We began with a nanobody of 113 residues, designed against nucleoside 2-deoxyribosyltransferase from Atopobiaceae. Every structure and every change in binding you will hear about was computed, not measured.

The target sequence: MSETKPEDVFRGEQCFISGPVTGVENRNKPAFDAVKKWLLYEGAEVAYNPTEDINPDISWEEAMRTCIRVLAEYPFSVLVCLPGSLESSGSTLEQSIAEALDMKIVYLDQSAVDKLKAEVGV

The starting nanobody: QVQLQESGGGLVQAGGSLRLSCAASGNVSSIYFMGWYRQAPGKEREFVAAIFRKGTIGYADSVKGRFTISRDNAKNTVYLQMNSLKPEDTAVYYCASNYLKYWGQGTQVTVSS

The two are predicted to dock like this:
């Protein structure tokens, strides 16, 4: 995993996975799922995947309320951003909240995520 | 409401420099994010650089090392210093704020070979 942060960045950490959903094929779920599995493999204590909680039929505002509630209720220490996060209105909002909460923000590049998706068969 | 106005675009030779400005007005106390995006003809709009309220900064890989974002908090203005410009940087550059809700009208940057 040469392009990821190499030193126990995720060990014992509580991670929130952030990234584009709207307009992405399969709501980007394969990427979210692969990164969750990888974070747990890297030793994260928690790896929250919002695509597991969010009904695809609800509005952006309702989905965002859920994500904000989860960010506020649980003591996340790391925001893990998928490729495209800086082009996503939901993810840029989550990044703004993460900065305000002094969370560590980690950006994954596309090649890293593509490799993770291939390794888990998604 | 927030209004964003870009300035500083123009025509420049490859290898040259430009500095873009994005001035925010209106409810400026509500701003937590300011970012630069660009769109070339026939392509989707893409991220260039951003600065968050507490000073966290991000860059696209294609501009890292050549572009620098900075902010004047007193003026609610964000700057993009663009050095070592390439023809591939030719695009309309847009300023955006707060979860990409507010956008400026754009400023054209043209880099000639």

I number residues sequentially along each chain, without an antibody scheme. All three of the binder's CDR loops touched the target. In CDR1, F33 rested on target T92. In CDR2, F52 lay against target Q95, S96 and E99, while the backbone of R53, K54, G55 and T56 hydrogen-bonded to that same glutamate. Binder T56 added a side-chain hydrogen bond to it, and binder K54 formed a salt bridge with target D102.

In CDR3, Y99 packed against target W60, S89 and L93, and L100 against target E87, S88 and S89. The framework took part too: Y37 hydrogen-bonded to the backbone of target L86, and F47 covered target L86 and E87.

## Step 1: F33Y

Following F33Y, the target was predicted to be bound far worse than by the baseline, our best design so far, which here was the starting nanobody. The binder's phenylalanine had rested on target T92, and the tyrosine could not be placed reliably. Tyrosine adds only a hydroxyl, so there may have been no room or no polar partner for it. We kept F33.

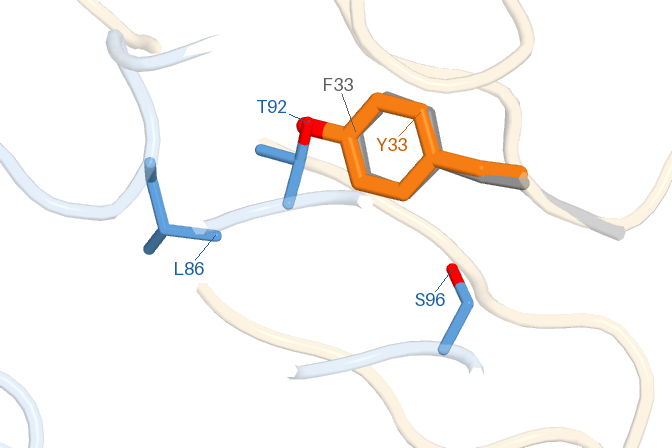
F33Y, with the old side chain in gray, the new one in orange, and target L86, T92 and S96 in blue. Dashes in these pictures mark polar contacts in a single prediction; some don't hold up in repeat predictions, and the text doesn't count them.

## Step 2: Y99V

Y99V on the binder sent predicted binding far below the baseline. The tyrosine had reached target W60, S89 and L93, whereas the model found no dependable arrangement with valine. A side chain that branches right beside the backbone may have suited this part of CDR3 poorly, although we had no new contacts to check that against. Y99 stayed.

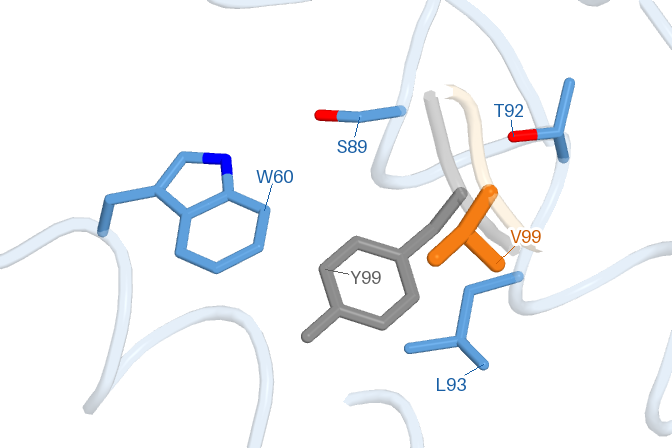
Y99V beside target W60, S89, T92 and L93.

## Step 3: F52L

The F52L variant showed a loss of predicted affinity and was set aside. Leucine still touched target Q95 and E99 but gave up the phenylalanine's contact with S96, and a new contact between binder F33 and target L86 did not make up the difference. The flat ring probably covered this stretch of target helix better than a smaller, branched side chain could.

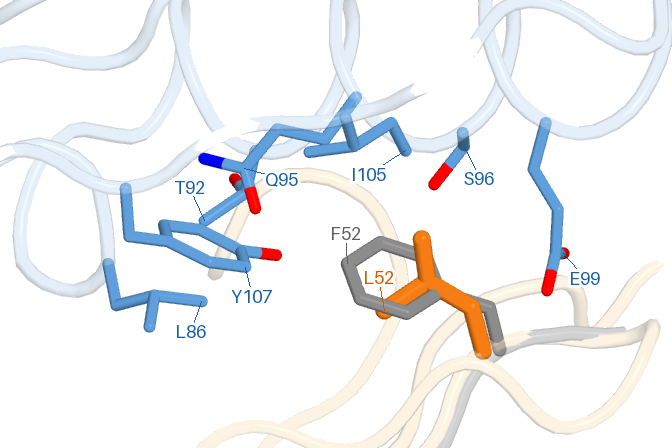
F52L and nearby target residues, including Q95, S96 and E99.

## Step 4: Y99T

The next change to the binder was Y99T, and the outcome was a decline in modelled binding. Where tyrosine had lain against target W60, S89 and L93, the position of threonine was uncertain. Threonine is shaped like valine, with a hydroxyl replacing one methyl. Its penalty was milder, but the same branching may have been at fault. The baseline stood.

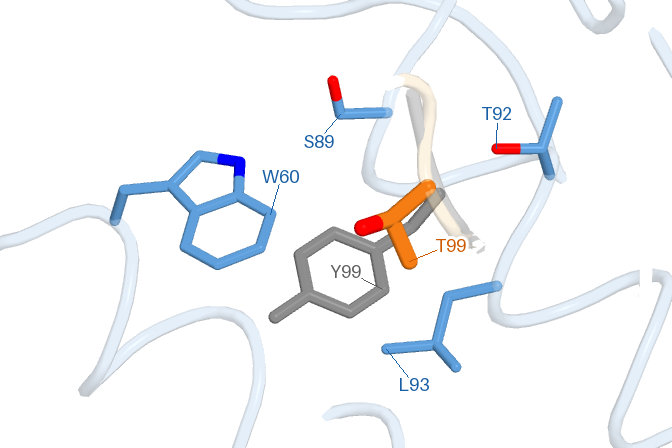
Y99T with target W60, S89, T92 and L93.

## Step 5: Y32K

The Y32K variant was predicted to associate with the target less readily than the baseline did. Tyrosine and lysine both only grazed target S96, and binder F52 even gained a contact with target L86, so the contacts did not explain the loss. Perhaps a flexible, charged side chain was a poor match for this uncharged patch. The lysine was dropped.

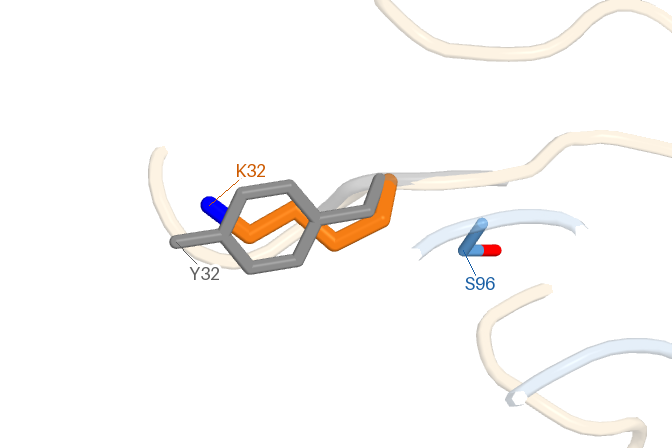
Y32K next to target S96.

## Step 6: F33L

With F33L, the target was expected to be bound far more weakly than by the baseline. The ring's contact with target T92 gave way to a leucine with no trustworthy placement. Since tyrosine had also fared badly, I would infer that neither aromatic nor hydrophobic character alone was enough, and that the site favored the particular shape of phenylalanine. F33 remained.

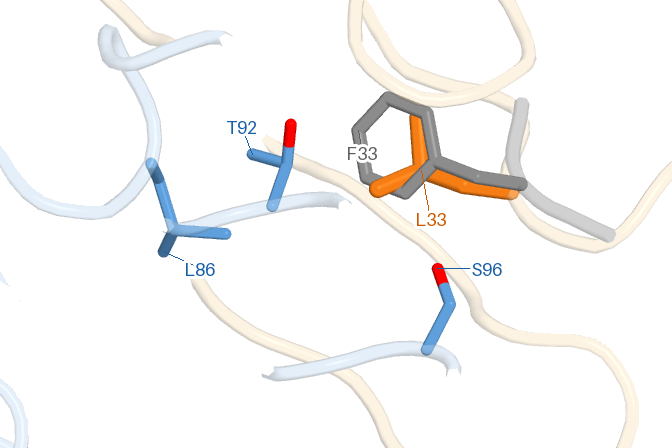
F33L near target L86, T92 and S96.

## Step 7: Y32F

Y32F on the binder raised predicted binding above the baseline. The tyrosine had merely brushed target S96, but phenylalanine packed against both L93 and S96. Removing the hydroxyl leaves a wholly nonpolar ring, which plausibly sat more comfortably beside the target's leucine. This substitution was carried forward into a new baseline.

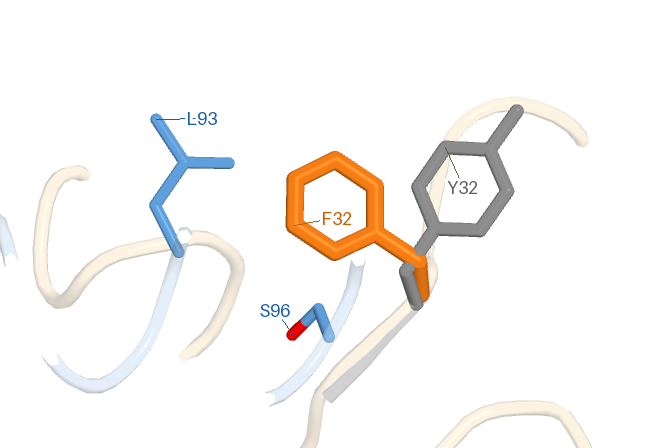
Y32F beside target L93 and S96.

## Step 8: F52I

The F52I variant suffered a large loss of predicted affinity against that new baseline. Phenylalanine had spanned target Q95, S96 and E99, and the model could not settle where isoleucine belonged. Like leucine, isoleucine lacks the flat ring, and its branching closer to the backbone may have made the fit poorer still. We kept F52.

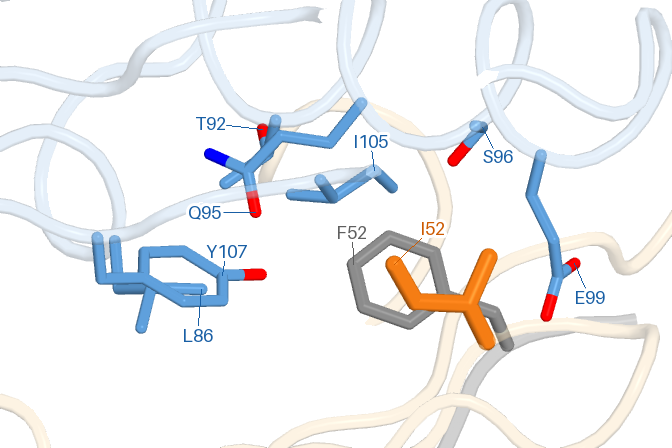
F52I and surrounding target residues, including Q95, S96 and E99.

## Step 9: G55S

The binder then received G55S, and computed binding declined steeply. Glycine's backbone had hydrogen-bonded to target E99, which serine hardly touched. Binder K54 also lost a hydrogen bond to the backbone of target A100. Glycine can adopt backbone angles that other residues find costly, so adding a side chain may have strained this CDR2 turn. G55 stayed.

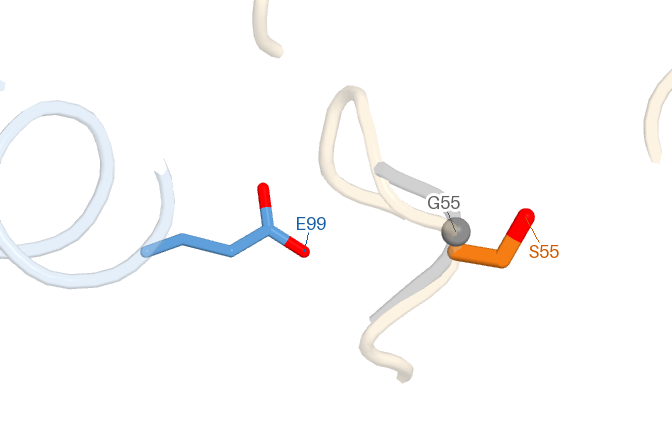
G55S next to target E99.

## Step 10: M34T

The M34T variant was predicted to associate more readily than the baseline. Neither methionine nor threonine made a consistent contact with the target, so the contacts offered no explanation. The residue directly followed binder F32 and F33, and it may have influenced how CDR1 presented those rings. The baseline became Y32F+M34T.

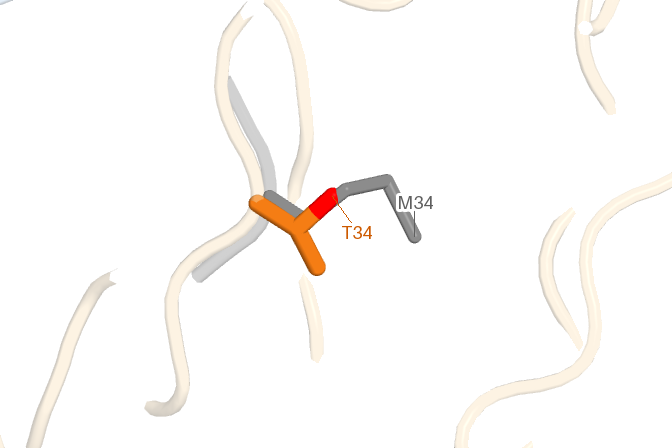
M34T, with no target residue close enough to be drawn.

## Step 11: F32Y

Following F32Y, which restored the original residue, the target was predicted to be bound worse than by the baseline. This time tyrosine packed against target L93 and S96 just as phenylalanine did, so reaching those residues was not the whole story. My inference is that the hydroxyl itself carried a cost, perhaps by shedding water without gaining a hydrogen bond. F32 was retained.

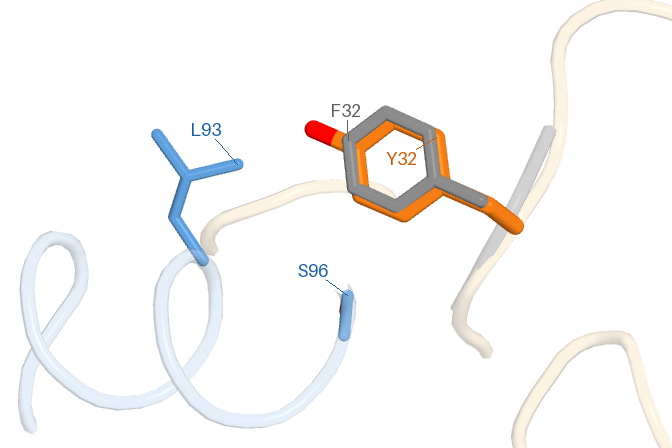
F32Y with target L93 and S96.

## Step 12: F32L

F32L on the binder brought modelled binding down from the baseline. Leucine kept the contact with target S96 but lost L93, while binder Y37 picked up a contact with target E87. Being nonpolar was apparently not sufficient here, and the reach of the ring seemed to matter as well. Phenylalanine stayed in place.

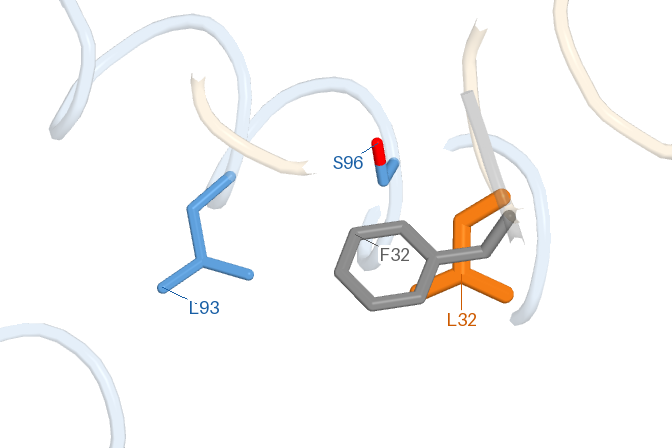
F32L near target L93 and S96.

## Step 13: Y99F

The Y99F variant gave a large loss of predicted affinity and was discarded. Tyrosine had sat against target W60, S89 and L93, but phenylalanine could not be positioned with confidence. No hydrogen bond had been identified for the missing hydroxyl, so the contacts left the size of this loss unexplained. Notice that the same chemical change had helped at binder position 32.

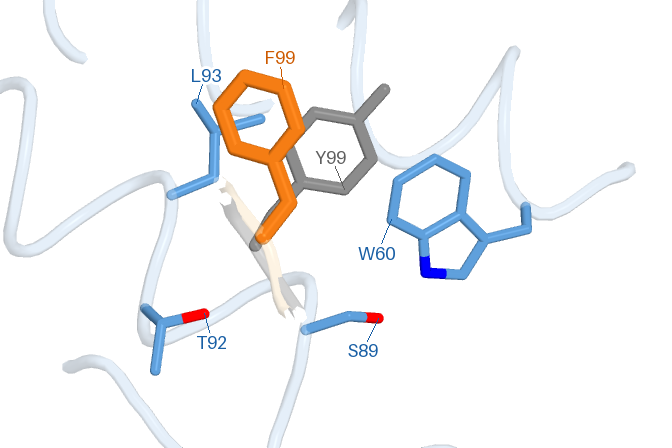
Y99F alongside target W60, S89, T92 and L93.

## Step 14: T56V

The next substitution was T56V, and the result was a sharp decline in predicted binding. Threonine had hydrogen-bonded to target E99 through both its backbone and its side chain. Valine preserved the packing but made neither bond. Because the two residues are so alike in shape, the likely cost was presenting a methyl to a carboxylate that had been held by a hydroxyl. We kept T56.

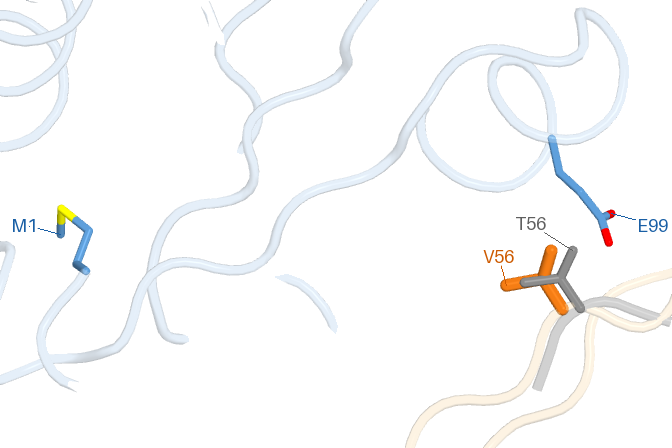
T56V with target M1 and E99.

## Step 15: G55R

The G55R variant was expected to associate far less readily than the baseline. You might think arginine would suit a nearby glutamate, but it formed no salt bridge and simply retained the backbone hydrogen bond to target E99. Serine had lost that bond, arginine kept it, and both fared badly. That suggested the turn had little tolerance for a side chain, and glycine remained.

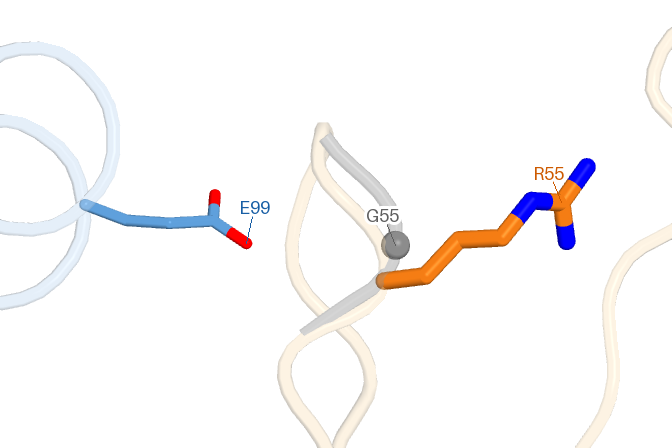
G55R beside target E99.

## Step 16: Y99G

Following Y99G, the target was predicted to be bound about as well as by the baseline. The tyrosine's packing against target W60, S89 and L93 shrank to glancing contacts with S89, T92 and L93. Lost packing alone therefore could not account for the earlier results at this position. Perhaps glycine let CDR3 adjust in a way that valine, threonine and phenylalanine did not. With no clear gain, Y99 stayed.

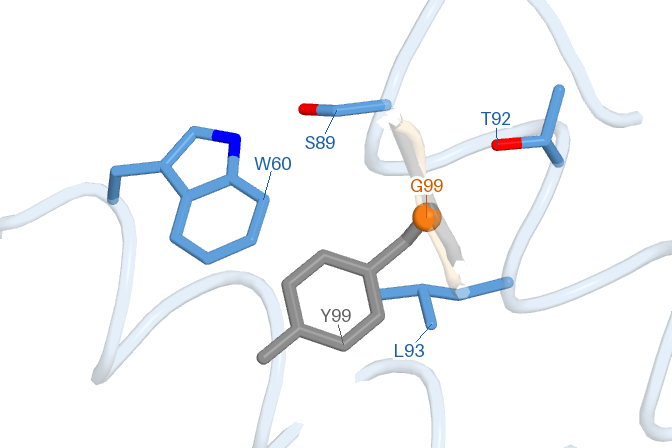
Y99G near target W60, S89, T92 and L93.

## Step 17: G58S

G58S on the binder moved predicted binding up from the baseline. Glycine had made no lasting contact, whereas serine packed against Y107, on a strand of the target. The small side chain probably filled a gap beside that ring, and no hydrogen bond to the target was identified for it. The substitution was carried forward.

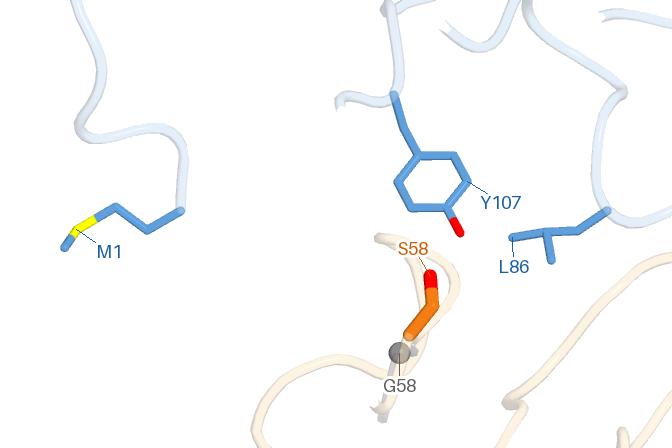
G58S with target M1, L86 and Y107.

## The resulting design

The best design overall was Y32F+M34T+G58S, predicted to bind far better than the starting nanobody.

Its sequence: QVQLQESGGGLVQAGGSLRLSCAASGNVSSIFFTGWYRQAPGKEREFVAAIFRKGTISYADSVKGRFTISRDNAKNTVYLQMNSLKPEDTAVYYCASNYLKYWGQGTQVTVSS

Its interface was modelled with confidence. It retained the starting contacts and added binder F32 against target L93 and S96, and binder S58 against target Y107. It also placed binder D61 near target D109, a possible repulsion that no step tested.

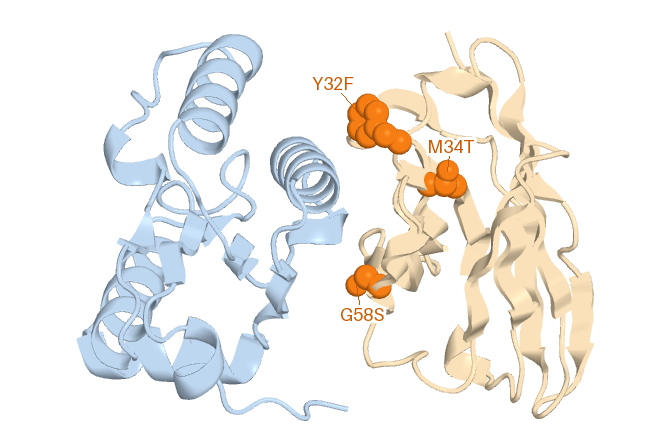
The whole final complex, with the target in pale blue, the binder in pale orange, and the side chains of Y32F+M34T+G58S as orange spheres.

So what did this target want from a binder? Along the target helix running through T92, L93, Q95, S96 and E99, the predictions favored phenylalanine at binder positions 32, 33 and 52. Leucine was worse at all three, as were tyrosine at 32 and 33, lysine at 32 and isoleucine at 52. Around target E99, they favored an intact, hydrogen-bonding CDR2 turn, with glycine at binder position 55 and the hydroxyl of threonine at 56. Adding a side chain to the first or removing that hydroxyl from the second was heavily penalized.

At binder position 99, the predictions accepted tyrosine or glycine and argued against valine, threonine and phenylalanine. Finally, they favored a small serine at binder position 58, against target Y107, and threonine over methionine at binder position 34, even though that residue had no consistent contact with the target.